# A nanobody against exosporium protein C

A phenylalanine in a loop of exosporium protein C lay within reach of all three complementarity-determining regions (CDRs) of the starting nanobody. The target protein comes from Bacillota, and the sequence used may represent one domain of it. Every structure here was modelled, and every statement about binding is a prediction from those models, not a measurement.

Target sequence: MDIPENPGFTFQTILQVDVTTTIPGERVRLDSMIETLIDTFNAETLYTCRLTFRFTRTGDVQIIEADSHVINFVKPVGSSSVIIDIHNLTWTDIPPGPGTYTYSLEIRRGTGVFEFNIDRVLVLARSMDAIVFPPSP

Starting nanobody: QVQLVESGGGLVQPGGSLRLSCAASGFTFSNAQMNWYRQVPGQGLEWVTSIYTGGNIKYADSVKGRFTVSRDNPKSTVSLQMNSLKPEDTGVYYCMAAILLTELVNHWGQGTQVTVSS

Modelled complex:
Amino acid sequence: MDIPENPGFTFQTILQVDVTTTIPGERVRLDSMIETLIDTFNAETLYTCRLTFRFTRTGDVQIIEADSHVINFVKPVGSSSVIIDIHNLTWTDIPPGPGTYTYSLEIRRGTGVFEFNIDRVLVLARSMDAIVFPPSP
Amino acid sequence: QVQLVESGGGLVQPGGSLRLSCAASGFTFSNAQMNWYRQVPGQGLEWVTSIYTGGNIKYADSVKGRFTVSRDNPKSTVSLQMNSLKPEDTGVYYCMAAILLTELVNHWGQGTQVTVSS
């Protein structure tokens, strides 16, 4: 999945899962794995890339947001580097009551100093699990 | 002090052309990734184009084939040639410089108004 150039302004949905809760106060544990490919331009300078991941719930409710990024690196002029990383985002949500909720895993590309000399960002393998737990005692 | 000053905005009829210029000072221009953004009335900031330190260029789909970005490193300027202008191109156009070697801050100009109306 190619992540469009919309630097720093909007998230893109890369996975969704539906969860049904039946008891008030039930907890939903979200676990995810995301494999990304970052393709860099052929340049003499530094490269940076910061990716932001988040979970949302039905109605665009943001649950958690976390940054993951490739730190600056230098490479020879005339060469391209492909960088493959695996990212994990894990969180426990308490939805407002019983119901069926859609949980979304979303990604956003950086801008300016947080995406410098980057050509493409691809999302490759990805998974998301949601597990419902009883309310806390 | 980093300064970016946009110029060349104005009123133009649909199908017309404008050339925007951004004059930069206070940093090593050849080390900067230069970008154009626009603020469209009633909408958020929209990315228009980027020209990278190595000379690669990317455009937003909405402007591909109509807009051309260029940079002149000796003169510390970036230019945006806008052809076949449409009413939806109306907005305030901002130049932005990304500079990694001195700070982790994006630098913005004050903008130049482009108005496309019949």

Residues are numbered sequentially along each chain, not by an antibody scheme. Each variant was made from, and compared with, the best design so far, called the template. All replacements were in the binder.

## CDR1 and CDR3 around the target's Phe116

With Ile99Glu, predicted binding stayed about level. The binder's Ile99 had only grazed the target's Val113, and glutamate grazed Val113 and Phe116, while the binder's Leu104 lost its packing on Val113. Position 99 seemed too peripheral for a charge to matter much. The template was unchanged.

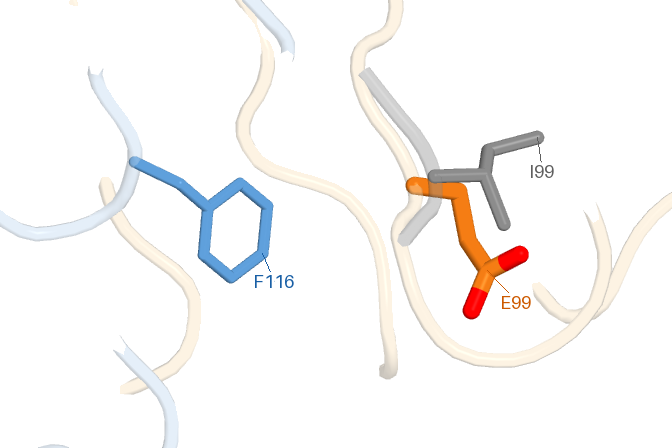
Ile99Glu beside the target's Phe116, with the old side chain in gray, the new one in orange and target residues in blue. These views use one predicted model apiece and draw its polar contacts as dashes; the discussion ignores those that don't recur across predictions.

For the Gln33Phe variant, predicted affinity fell far below the template's. Gln33 had packed on the target's Phe116 and hydrogen-bonded to the backbone of Asn117. The variant could not be placed reliably on the target, plausibly because phenylalanine is bulkier and cannot make that bond. Glutamine was retained.

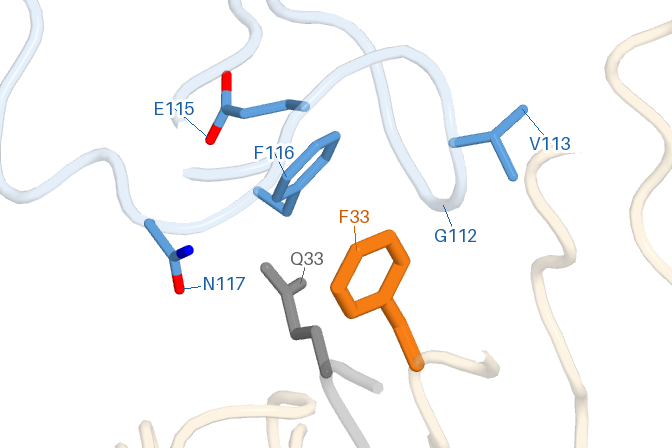
Gln33Phe with the target's Gly112, Val113, Glu115, Phe116 and Asn117.

For the Ala98Asn variant, computed affinity declined. The methyl group of Ala98 had nestled against the target's Gly112, Val113 and Phe116. No dependable binding mode emerged with asparagine, suggesting that this nonpolar spot had little room for a larger side chain. Alanine stayed.

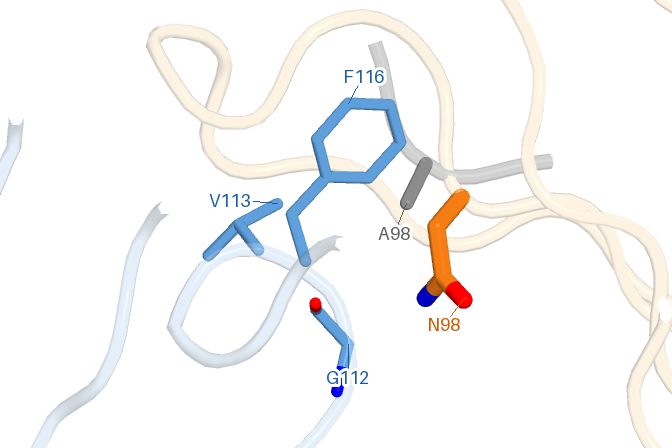
Ala98Asn with the target's Gly112, Val113 and Phe116.

Leu100Pro was predicted to be unfavorable and was also set aside. Leu100 had spanned the target's strand residues Leu46 and Thr48 and its loop residues Val113 and Phe116. Proline has less reach and constrains the backbone, either of which could explain why the variant's position was uncertain.

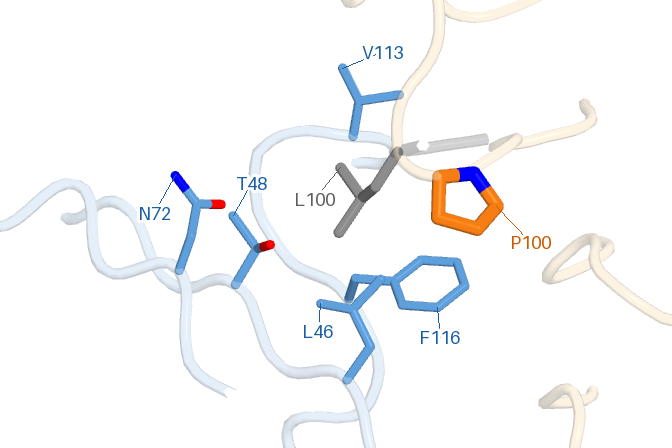
Leu100Pro with the target's Leu46, Thr48, Val113 and Phe116.

## CDR2 near the target's Phe41, and the flanks of CDR3

Given Asn56Asp and Asn106Asp together, the binder was expected to bind about as well as before. Asp56 still packed on the target's Phe41, although its charge lay near the like-charged Glu44. Asp106 kept asparagine's packing on Gly112 and its hydrogen bond to the Val113 backbone, while the binder's Leu100 lost contact with Thr48. Aspartate closely matches asparagine in shape, which may explain the tolerance. Neither replacement was adopted.

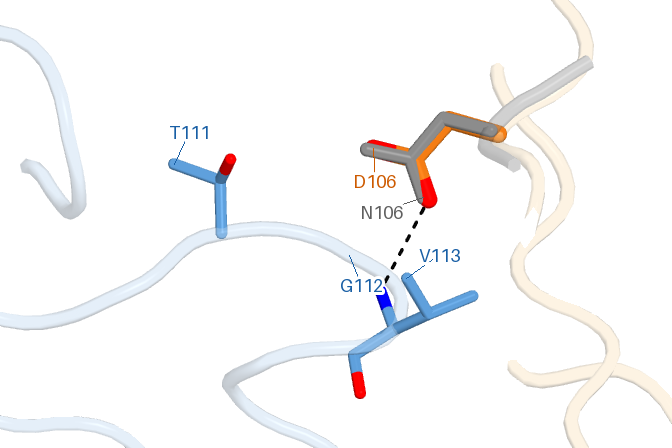
Asn106Asp with the target's Thr111, Gly112 and Val113.

With Tyr52Leu and Ile99Phe, predicted binding dropped sharply, and the pair was discarded. Tyr52 had laid its ring against the target's Phe41 and Asn117, whereas Ile99 had hardly reached the target. The variant gave no trustworthy complex. Loss of the ring was a plausible cause, but this pair could not separate the two effects.

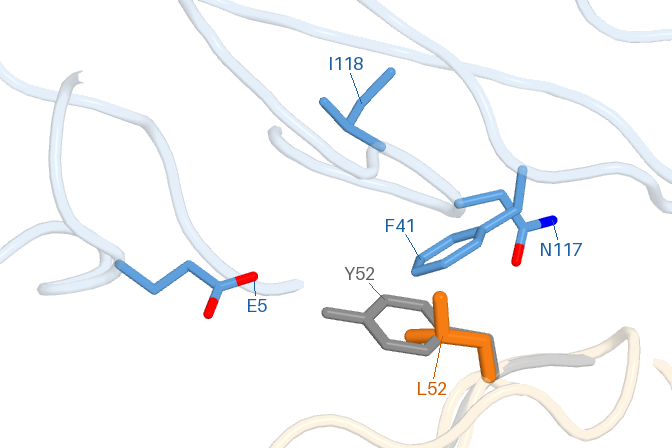
Tyr52Leu, laid onto the earlier design's pose, with the target's Glu5, Phe41, Asn117 and Ile118.

## The rim of the interface and the Val113 surface

For the variant combining Asn31Lys and Leu101Glu, predicted affinity rose above the template's. Lysine brushed the target's Phe116, just as asparagine had. Leu101 had skimmed the target's Leu46, and glutamate made no lasting contact. Charged side chains generally suit exposed positions, but the contacts did not explain the gain, and neither replacement could be credited alone. This variant became the template.

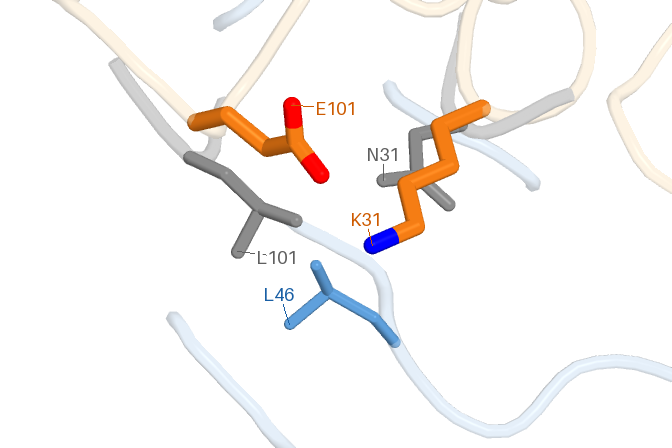
Asn31Lys and Leu101Glu, with the target's Leu46.

For the Ile99Thr variant, computed affinity held roughly steady. Threonine, like isoleucine, made only glancing contact with the target's Val113, again suggesting that this side chain contributed little. The template kept Ile99.

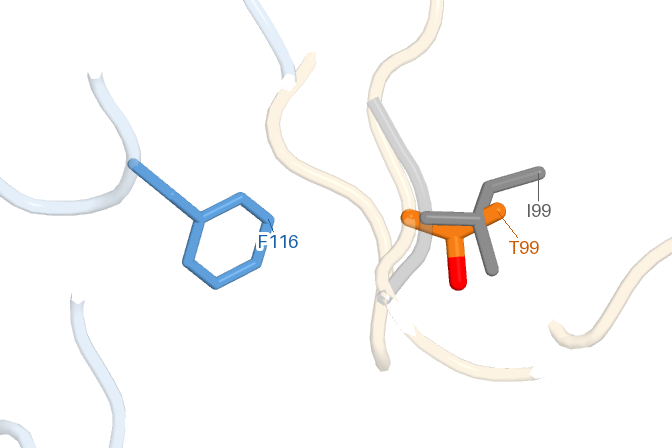
Ile99Thr near the target's Phe116.

Leu104Ile was predicted to be strongly unfavorable. In the template, Leu104 packed on the target's Val113 and Phe114, but with isoleucine the binder found no well-defined placement. The two side chains are equal in size and similarly hydrophobic, so isoleucine's branch next to the backbone may have disturbed the packing or the shape of CDR3. Leucine remained.

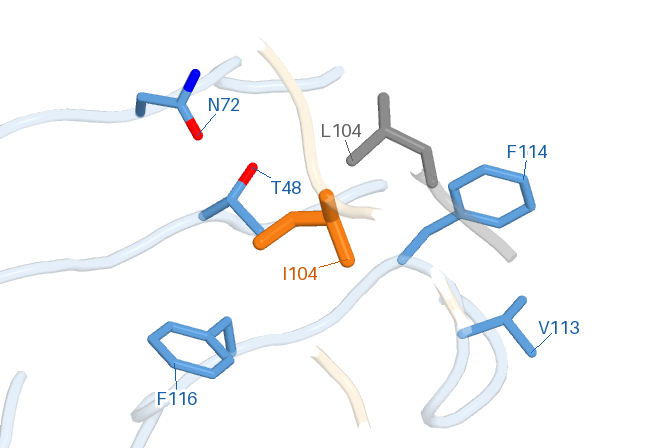
Leu104Ile with the target's Thr48, Val113, Phe114 and Phe116.

## Contacts flanking the target's Phe116 and Asn117

Given Thr53Asn and Ala98Leu, the binder was expected to bind far worse. Thr53 had hydrogen-bonded to the target's Glu44 and Asn117 and packed on Phe116, while Ala98 had fitted against Gly112, Val113 and Phe116. The modelled complex became unreliable. Crowding at position 98 would agree with the Ala98Asn result, although disruption at position 53 may also have contributed. Neither was kept.

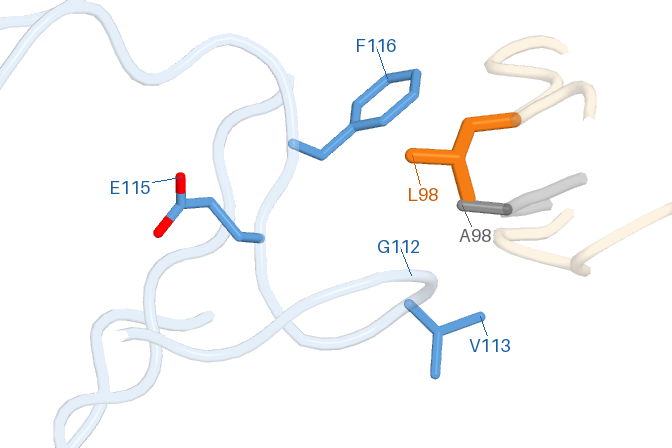
Ala98Leu with the target's Gly112, Val113, Glu115 and Phe116.

With Tyr52Val alone, predicted binding dropped steeply. The tyrosine's packing on the target's Phe41 and Asn117 gave way to an uncertain pose. A short, branched side chain probably could not cover the same surface as the ring. Tyrosine was retained.

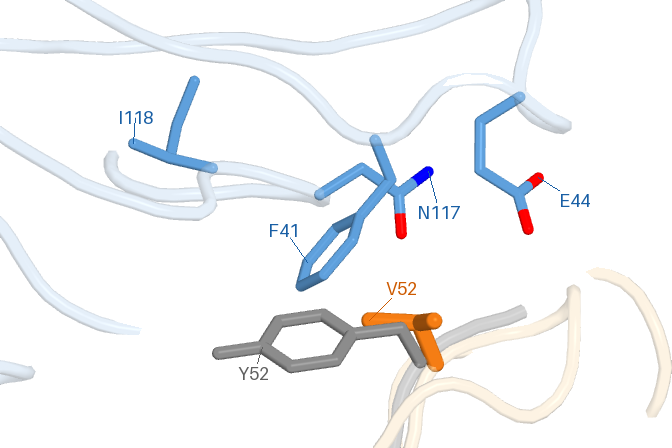
Tyr52Val, laid onto the earlier design's pose, with the target's Phe41, Glu44, Asn117 and Ile118.

For the Leu100Tyr variant, predicted affinity fell below the template's. Leucine had fitted among the target's Leu46, Thr48, Val113 and Phe116, whereas tyrosine yielded no convincing arrangement. Since both compact proline and bulky tyrosine had fared worse, this patch appeared to select for leucine's particular size and shape. Leu100 stayed.

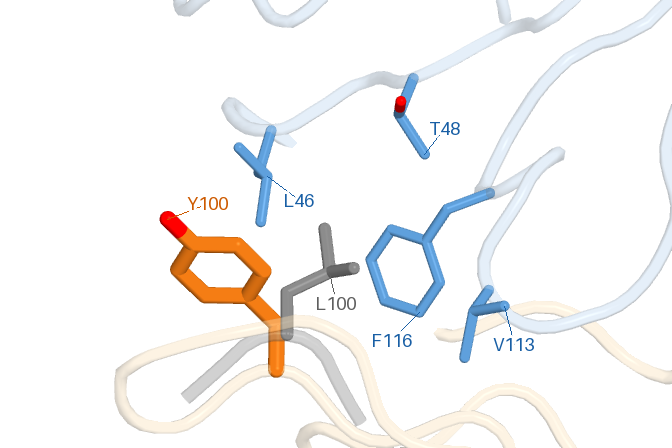
Leu100Tyr with the target's Leu46, Thr48, Val113 and Phe116.

## The end of CDR3 and the neighboring contacts

For the Asn106Leu variant, computed affinity improved greatly. Asparagine had packed on the target's Gly112 and hydrogen-bonded to the Val113 backbone. Leucine packed on Val113 instead, and the binder shifted on the target. The framework residue Tyr37 gained packing on Val113 and hydrogen bonds to the backbones of Thr111 and Val113, giving up its earlier bond to Thr111. The binder's Gln33 lost a bond to the Glu115 backbone, and its Leu45 left Phe9.

The gain probably reflected both the hydrophobic contact and the reseating of Tyr37. This variant became the template.

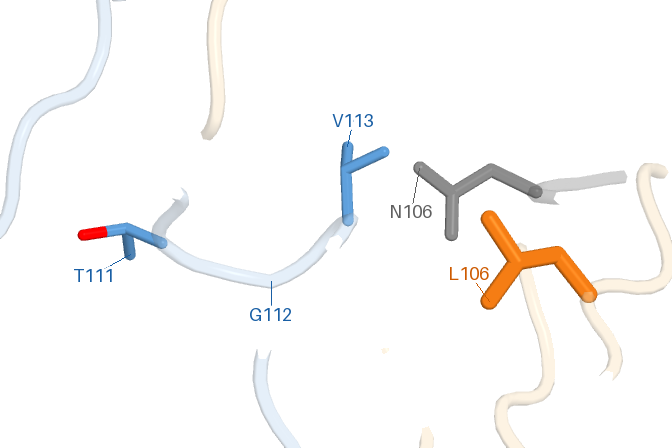
Asn106Leu with the target's Thr111, Gly112 and Val113.

Tyr52His with Leu100Thr was predicted to be highly unfavorable and was dropped. Tyr52 had covered the target's Phe41 and Asn117, and Leu100 now rested on Leu46, Tyr47, Thr48 and Phe116. With smaller, more polar residues at both positions, no credible pose was found. Each position had already proved sensitive, so either replacement could have been responsible.

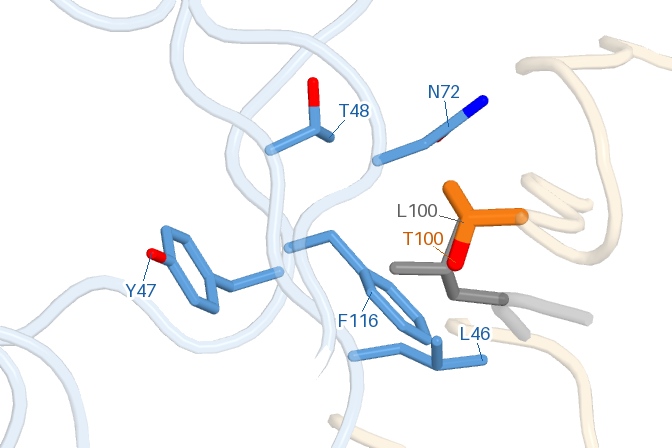
Leu100Thr with the target's Leu46, Tyr47, Thr48 and Phe116.

Given Leu106Ile, the binder was expected to bind worse. Isoleucine still packed on the target's Val113, so the contacts did not account for the loss, though its different branching may have fitted less closely. Leucine was kept.

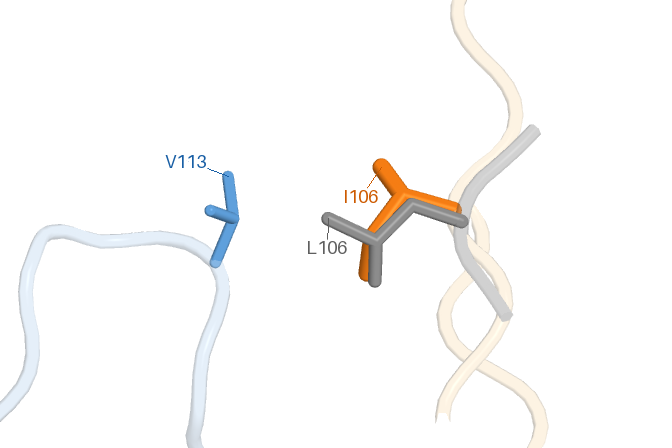
Leu106Ile with the target's Val113.

## The interface as a whole

The best design carried Asn31Lys, Leu101Glu and Asn106Leu. It was predicted to bind far better than the starting nanobody, with moderate confidence in the modelled interface.

Final nanobody: QVQLVESGGGLVQPGGSLRLSCAASGFTFSKAQMNWYRQVPGQGLEWVTSIYTGGNIKYADSVKGRFTVSRDNPKSTVSLQMNSLKPEDTGVYYCMAAILETELVLHWGQGTQVTVSS

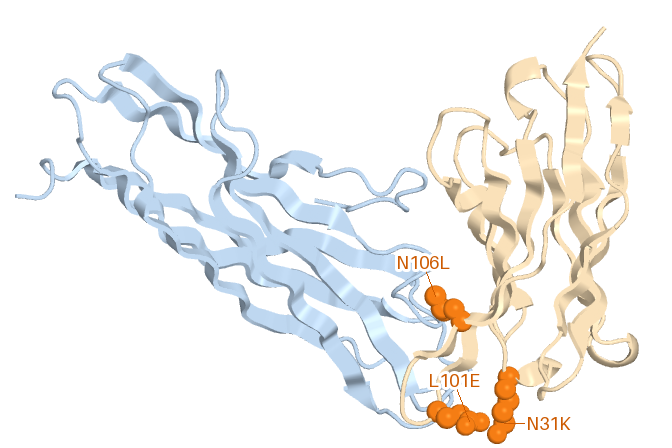
The final complex, with the target in pale blue, the binder in pale orange and side chains that differ from the start as orange spheres.

The predictions favored leucines at binder positions 100, 104 and 106, covering the target's Leu46 to Thr48, Val113, Phe114 and Phe116. They also favored tyrosine at 52 against Phe41 and Asn117, glutamine at 33 to reach the Asn117 backbone, and a small alanine at 98. The binder's Thr53 supplied hydrogen bonds to Glu44 and Asn117, though it was never varied alone. Its Tyr37, Trp47 and Lys58, the last forming salt bridges with the target's Glu5 and Asp119, contributed contacts but were never varied.

Charge was tolerated at the rim positions 31, 99 and 101. The predictions argued against enlarging position 98, putting phenylalanine at 33, giving up the tyrosine at 52, or exchanging the interface leucines, even for isoleucine at 104 or 106.